The site on this reactive intermediate/imine deaminase posed a problem of mixed chemistry. Acidic and basic side chains lay among hydrophobic ones, spread over helices, strands and loops, so a binder had to cover nonpolar surface while accommodating the charges beside it. Every complex described here was a computer model, and every binding outcome a prediction drawn from such models rather than a measurement.

Target sequence: MGDIVKKRTFCSNKGNVPKFPYSQAVIYGDLIYISGQPPVDPETQEPISGDVKEQTRQMLSNVSGILEDAGTSLENTIKVTALLKDRSLFSDFNEAYAEFFQENPPARTPVFTDTGSNLVCMDFIAGLE

Starting binder, a 74-residue minibinder: GYSLAEKKEILLAVLDVHDFEDPEEKRKFVEAVENVSRADFNRVLKDAFVEIATSSGTDSAAYKAAYWALKNLR

The binder initially engaged the target through its third and fourth helices and adjoining loops. Its Lys46, Glu51, Lys71 and Arg74 formed salt bridges with target Asp30, Arg8, Glu68 and Glu129, respectively. Each mutant was made from, and compared with, the best design so far, called the parent sequence.

## Mutant 1: Lys46His

The binder bearing Lys46His was predicted to stick to the target far worse than the parent sequence. Lys46, in helix 3, had paired with target Asp30, whereas the mutant yielded no reliable bound arrangement. Histidine, shorter and mostly uncharged, probably could not sustain that salt bridge.

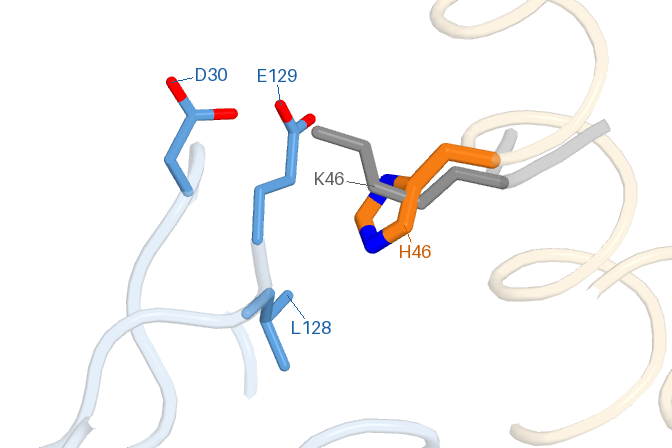
Lys46His near target Asp30, Leu128 and Glu129, with the old side chain gray, the new one orange and target residues blue. Only one of the repeated predictions is pictured each time, with dashes for its possible hydrogen bonds; a bond that most other predictions lack is treated as absent in the text.

## Mutant 2: Phe49His

Phe49His greatly weakened the predicted interaction. Phe49, also in helix 3, had rested against target Ala70 and Gly71, and with histidine the binder could not be placed with confidence. A polar ring presumably suited this small nonpolar patch poorly.

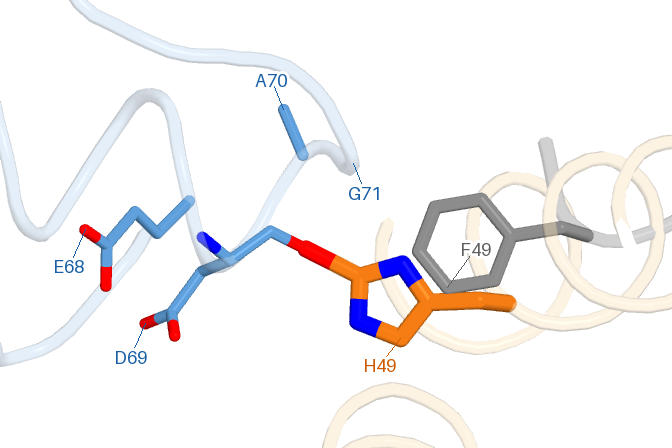
Phe49His beside target Asp69, Ala70 and Gly71.

## Mutant 3: Asp59Glu/Tyr67Met

Predicted affinity following Asp59Glu/Tyr67Met turned out lower. Binder loop residue 59 only grazed target Asn13 in either form. In helix 4, Met67 still lay against target Asp69 but lacked the tyrosine's hydrogen bond to the backbone of target Glu68. That loss was a plausible cause, although the two changes were not separated.

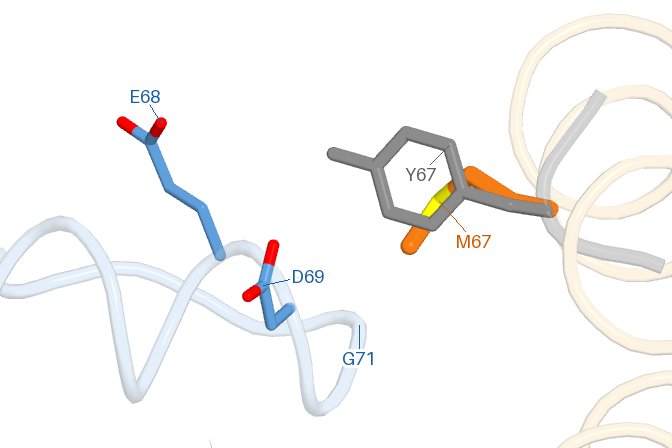
Tyr67Met with target Glu68, Asp69 and Gly71.

## Mutant 4: Lys46Arg/Leu70His

In the Lys46Arg/Leu70His mutant, modelled recognition of the target improved over the parent sequence. Arg46 kept the salt bridge to target Asp30, packed against target Asp30, Leu128 and Glu129, and hydrogen-bonded to the Leu128 backbone. His70, in helix 4, retained leucine's contact with target Gly71 and added packing and a backbone hydrogen bond at target Glu129, with which binder Lys71 now formed a salt bridge.

Both new side chains could donate hydrogen bonds to this acidic region, but neither could be credited alone. Both were carried forward.

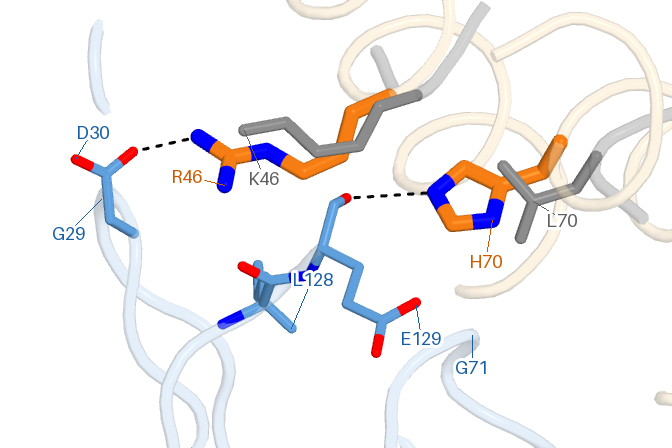
Lys46Arg/Leu70His among target Asp30, Gly71, Leu128 and Glu129.

## Mutant 5: Arg46Glu/Glu51His

The model suggested that Arg46Glu/Glu51His severely hindered recognition. No credible complex emerged. Glu46 put a negative charge where arginine had paired with target Asp30, while His51 removed the helix 3 carboxylate that had paired with target Arg8. Either change might have been enough.

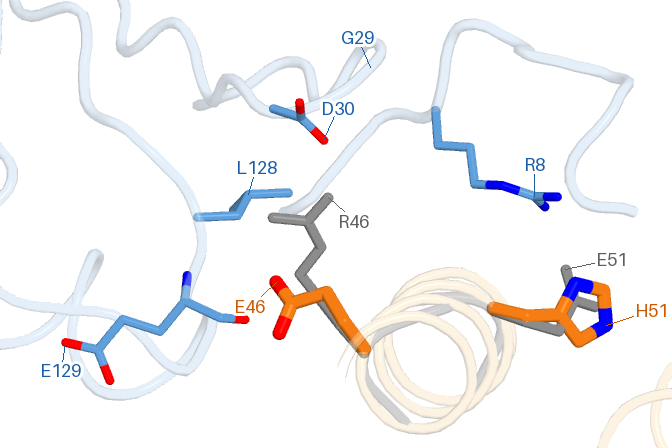
Arg46Glu/Glu51His laid onto the parent's pose, with target Arg8, Asp30 and Glu129.

## Mutant 6: Asp47Ile

The Asp47Ile mutant seemed, in the model, to bind more strongly than the parent sequence. Asp47, in helix 3, had scarcely reached target Met1, whereas isoleucine packed against both Met1 and Ile4. Binder Phe29 also met target Ile4, and binder Asp40 and Arg43 met Met1, although Arg46 stopped packing on target Glu129. Replacing a carboxylate with hydrocarbon apparently suited the target's hydrophobic amino-terminal residues. Ile47 joined the parent sequence.

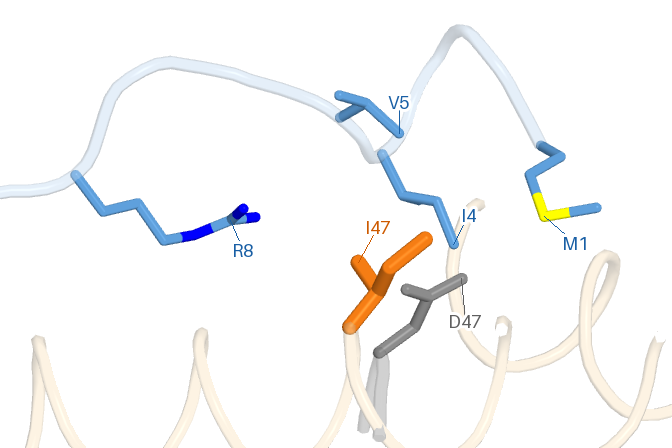
Asp47Ile facing target Met1, Ile4 and Val5.

## Mutant 7: Ile47Leu

With Ile47Leu, the binder was expected to stick about as well as the parent sequence. Leucine kept the contact with target Ile4 and exchanged Met1 for Val5, while binder Lys28 also reached Ile4. The patch appeared to accept either branching pattern, and Ile47 was retained.

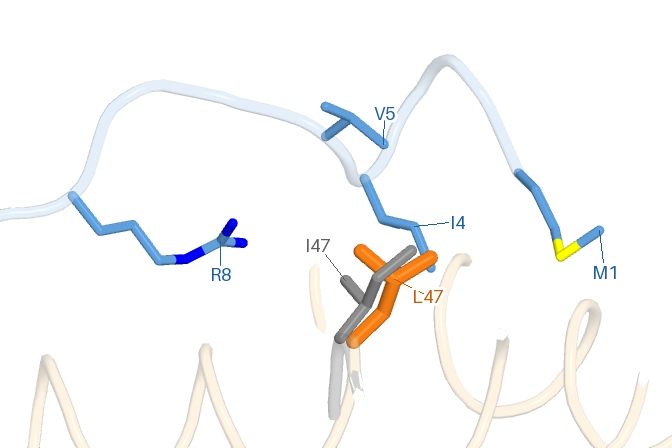
Ile47Leu facing target Met1, Ile4 and Val5.

## Mutant 8: Asp40Ile/Thr58Arg

Asp40Ile/Thr58Arg sharply weakened the computed interaction. In helix 3, Ile40 lost the aspartate's contact with target Met1. Loop residue Arg58 kept threonine's packing on target Phe10 and Asp69, adding a salt bridge to Asp69 and a hydrogen bond to the target's Cys11 backbone. However, binder His70 and Lys71 both let go of target Glu129. The new bonds may have come at the expense of established ones, though the cost could not be assigned to either change.

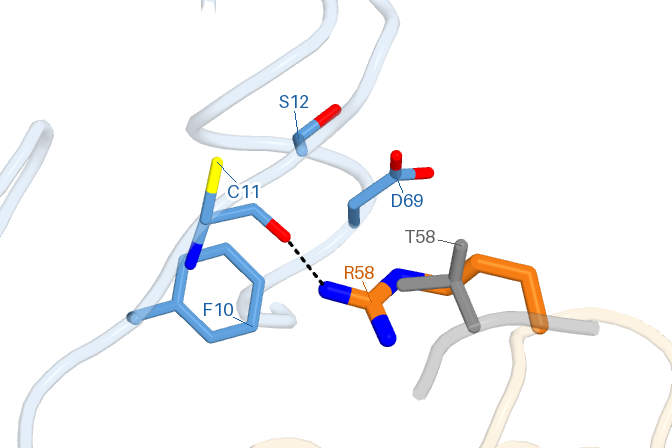
Thr58Arg with target Phe10, Cys11 and Asp69.

## Mutant 9: Thr54Ser

Computed affinity following Thr54Ser came out higher. Thr54, in helix 3, had packed against the target strand at Arg8, Thr9 and Phe10. Serine stayed against Arg8 and hydrogen-bonded to the Thr9 backbone, while binder Val50 and Ala53 gained contact with target Arg8 and Phe10, respectively. Removing a methyl group probably let the helix settle against the strand. Ser54 was carried forward.

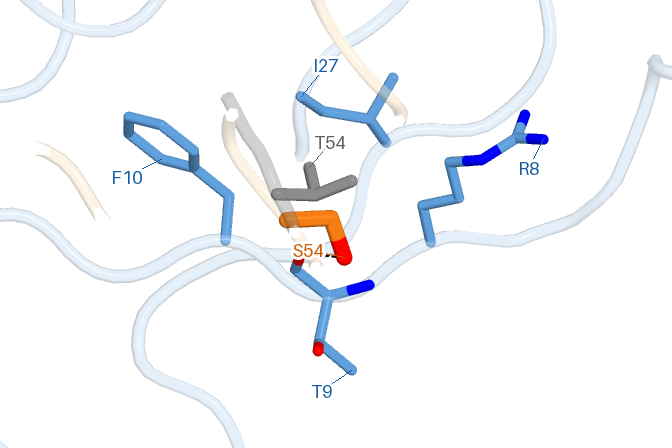
Thr54Ser against target Arg8, Thr9 and Phe10.

## Mutant 10: Glu51Thr

In the Glu51Thr mutant, predicted recognition was poorer than in the parent sequence. Threonine still packed on target Arg8 and hydrogen-bonded to it, but the salt bridge was gone, as were the contacts of binder Thr58 with target Phe10 and binder Tyr67 with target Asp69. New salt bridges from binder Glu25 to target Lys6 and Arg8 did not compensate, suggesting that the charge was best supplied from position 51. Glu51 stayed.

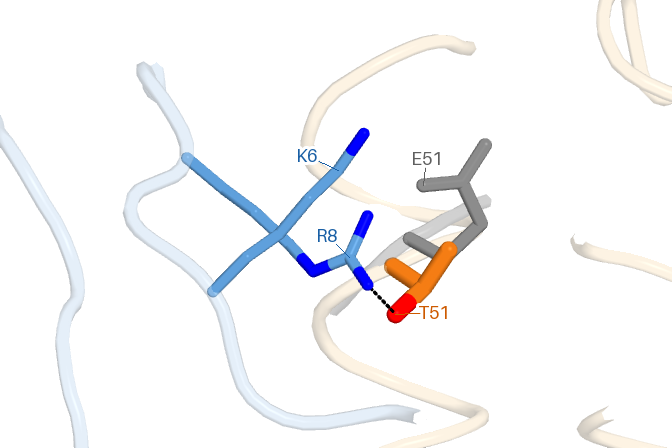
Glu51Thr near target Lys6 and Arg8.

## Mutant 11: Arg43Leu/Phe49Leu

The model indicated that Arg43Leu/Phe49Leu greatly hindered recognition. Leu43, in helix 3, touched target Met1 as arginine had, but Leu49 hardly reached target Ala70 and Gly71. Binder His70 lost its packing on target Glu129, and binder Lys71 its bonds to target Gly71 and Glu129. Together with Phe49His, this pointed to a need for the phenyl ring, although Arg43Leu may have contributed.

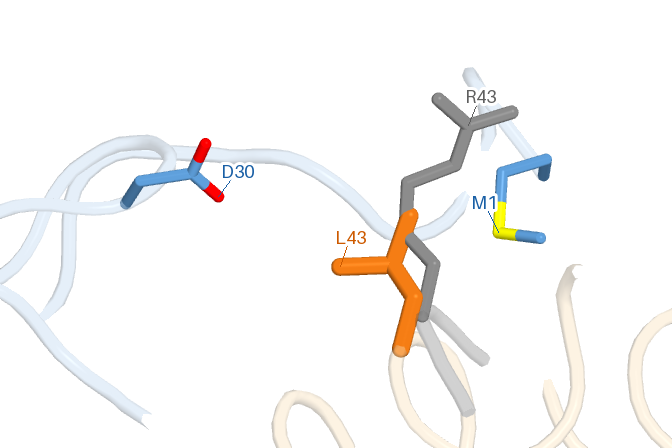
Arg43Leu with target Met1 and Asp30.

## Mutant 12: Lys71Gln

The Lys71Gln mutant appeared in the model to bind about as strongly as the parent sequence. Lys71, in helix 4, had packed on target Gly71, hydrogen-bonded to its backbone and paired with target Glu129, whereas glutamine merely brushed Gly71. The contacts did not explain why so much could be lost without penalty. Lys71 remained.

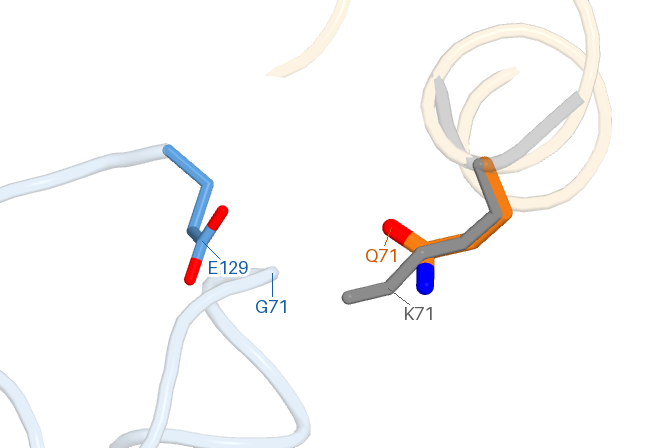
Lys71Gln beside target Gly71 and Glu129.

## Mutant 13: Lys28Glu

The binder bearing Lys28Glu was predicted to stick less well than the parent sequence. Lys28, in helix 2, had lain against target Asp3, and glutamate brought a like charge close to it. Repulsion was the likely cost, despite new salt bridges from binder Glu25 to target Lys6 and Arg8. The change was dropped.

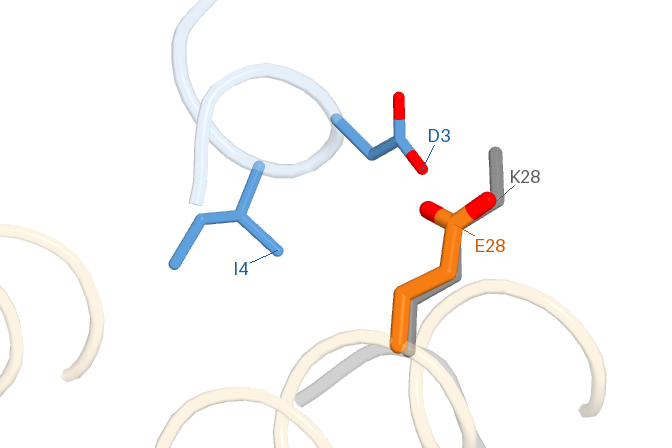
Lys28Glu near target Asp3 and Ile4.

## Mutant 14: Tyr67Ile

Tyr67Ile weakened the modelled interaction. Isoleucine gave up the tyrosine's hydrogen bond to the target's Glu68 backbone and its packing on Asp69, only skimming target Glu68 and Gly71. Binder Ser54 and Lys71 lost their hydrogen bonds to the target backbone too, and Thr58 left target Phe10. As with methionine, the missing hydroxyl-bearing ring probably mattered, and Tyr67 was kept.

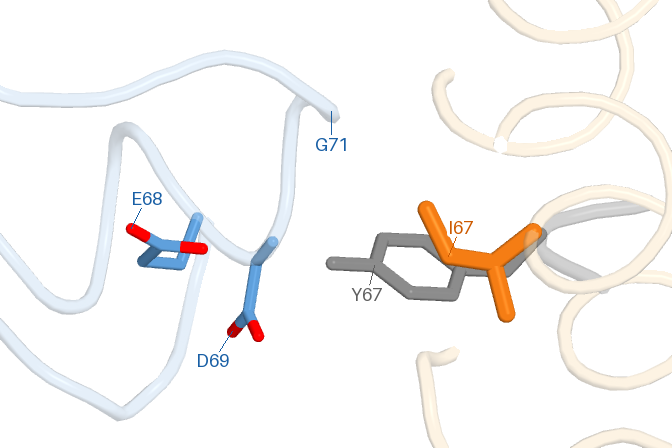
Tyr67Ile with target Glu68, Asp69 and Gly71.

## Mutant 15: Ile47Val

Predicted affinity following Ile47Val was essentially unchanged. Valine packed against target Ile4 just as isoleucine did in this parent, though binder Asp40 lost touch with target Met1. A smaller aliphatic side chain seemed sufficient but offered no advantage, so Ile47 stayed.

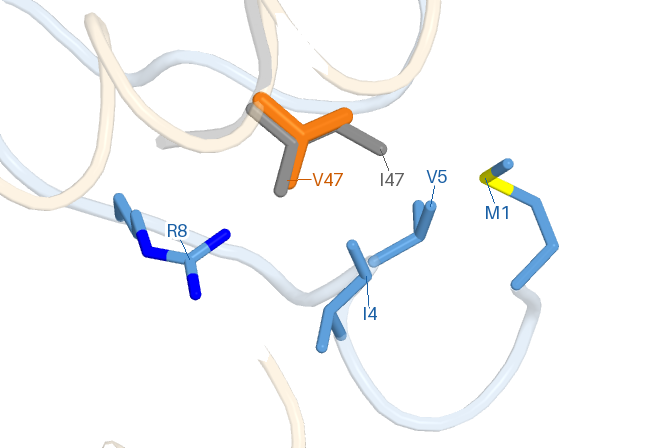
Ile47Val facing target Met1, Ile4 and Val5.

## Mutant 16: Glu51Asp/Ala53Lys

In the Glu51Asp/Ala53Lys mutant, computed recognition was far poorer than in the parent sequence, with no dependable binding geometry. Aspartate kept the charge that paired with target Arg8 but shortened its reach. Lysine put a long, charged chain in helix 3 where alanine had fitted against target Phe10. Poor reach, crowding or both could have been responsible.

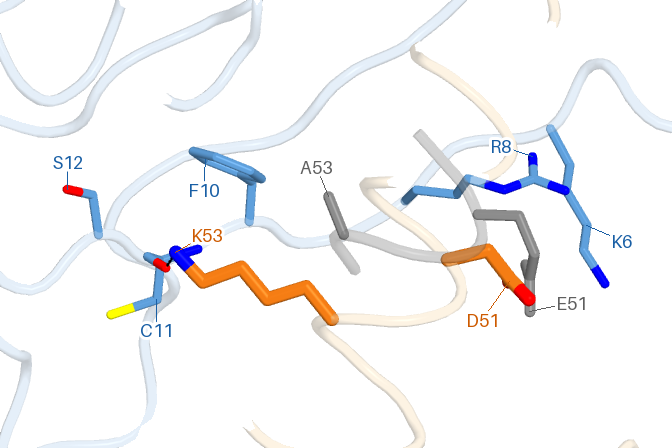
Glu51Asp/Ala53Lys near target Arg8, Phe10 and Cys11.

## Mutant 17: Ile47Trp

The model suggested that Ile47Trp hindered recognition. Tryptophan extended beyond target Ile4 to Val5, Arg8, Ile27, Tyr28 and Gly29. Meanwhile binder Arg46 lost its packing on target Asp30, and His70 its hydrogen bond to the target's Glu129 backbone, although binder Arg74 gained one there. The bulky ring probably disturbed the surrounding fit, so wider contact brought no benefit. Ile47 was again retained.

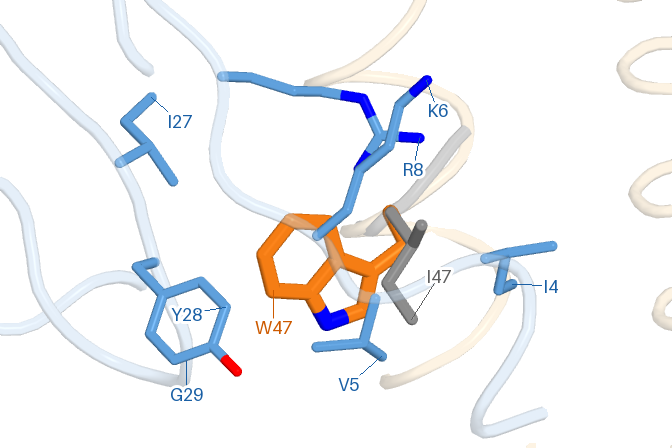
Ile47Trp among target Ile4, Val5, Arg8 and Ile27.

## Mutant 18: Glu51Lys

The Glu51Lys mutant seemed, by prediction, to bind much less strongly than the parent sequence. Lysine still lay against target Arg8, but the salt bridge had become a meeting of positive charges. Binder Ser54 lost its hold on target Arg8 and Thr9, and Thr58 on Phe10, although binder Glu25 paired with Arg8. Repulsion plausibly explained why this cost more than neutral threonine had.

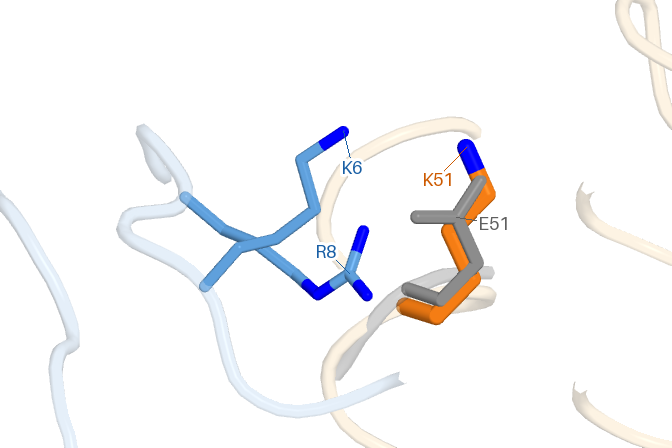
Glu51Lys near target Lys6 and Arg8.

## Mutant 19: Phe29Tyr

With Phe29Tyr, the binder was expected to stick worse than the parent sequence. This helix 2 residue kept its contact with target Ile4 and added a hydrogen bond to target Arg8. However, binder Lys28 left target Asp3, and Asp40 and Arg43 left target Met1. Accommodating the hydroxyl may have shifted the binder away from the target's amino terminus. Phe29 was kept.

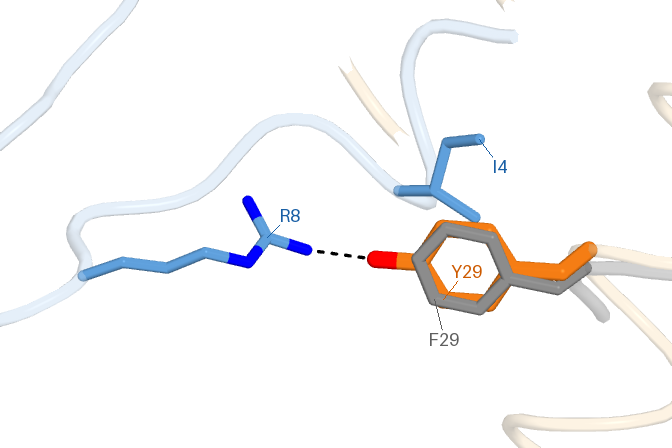
Phe29Tyr with target Ile4 and Arg8.

## What the target wanted

The best design carried Lys46Arg/Asp47Ile/Thr54Ser/Leu70His. It was predicted to bind far better than the starting binder, through a confidently modelled interface.

Final binder: GYSLAEKKEILLAVLDVHDFEDPEEKRKFVEAVENVSRADFNRVLRIAFVEIASSSGTDSAAYKAAYWAHKNLR

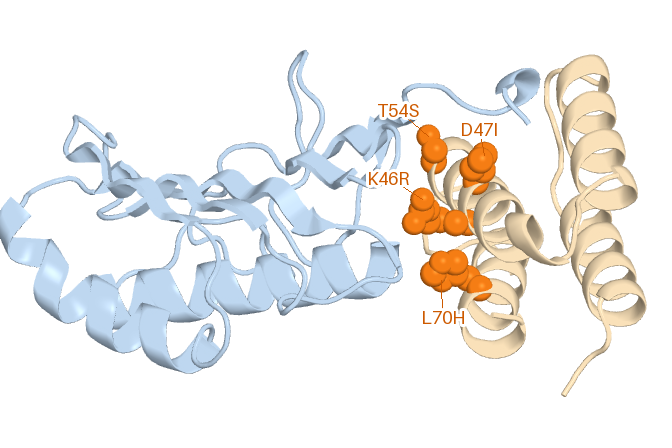
The final complex, with the target pale blue, the binder pale orange and the side chains that differ from the start as orange spheres.

The predictions favored an interface carried by helix 3, with arginine at binder position 46 pairing with target Asp30 and glutamate at 51 pairing with target Arg8. They favored phenylalanine at 49 over target Ala70 and Gly71, a modest aliphatic side chain (isoleucine, leucine or valine) at 47 against target Ile4, and serine at 54 for the target's Thr9 backbone. In helix 4, they favored tyrosine at 67 for the target's Glu68 backbone and, alongside Arg46, histidine at 70 near target Glu129. Position 71 tolerated glutamine.

The models argued against like charges facing target Arg8 or Asp3, histidine at binder positions 46 or 49, aspartate or tryptophan at 47, and tyrosine at 29. Long, charged side chains at 53 and 58 were also suspect, though tested only alongside other changes. Added contacts were no guarantee of better predicted binding when established ones were lost elsewhere.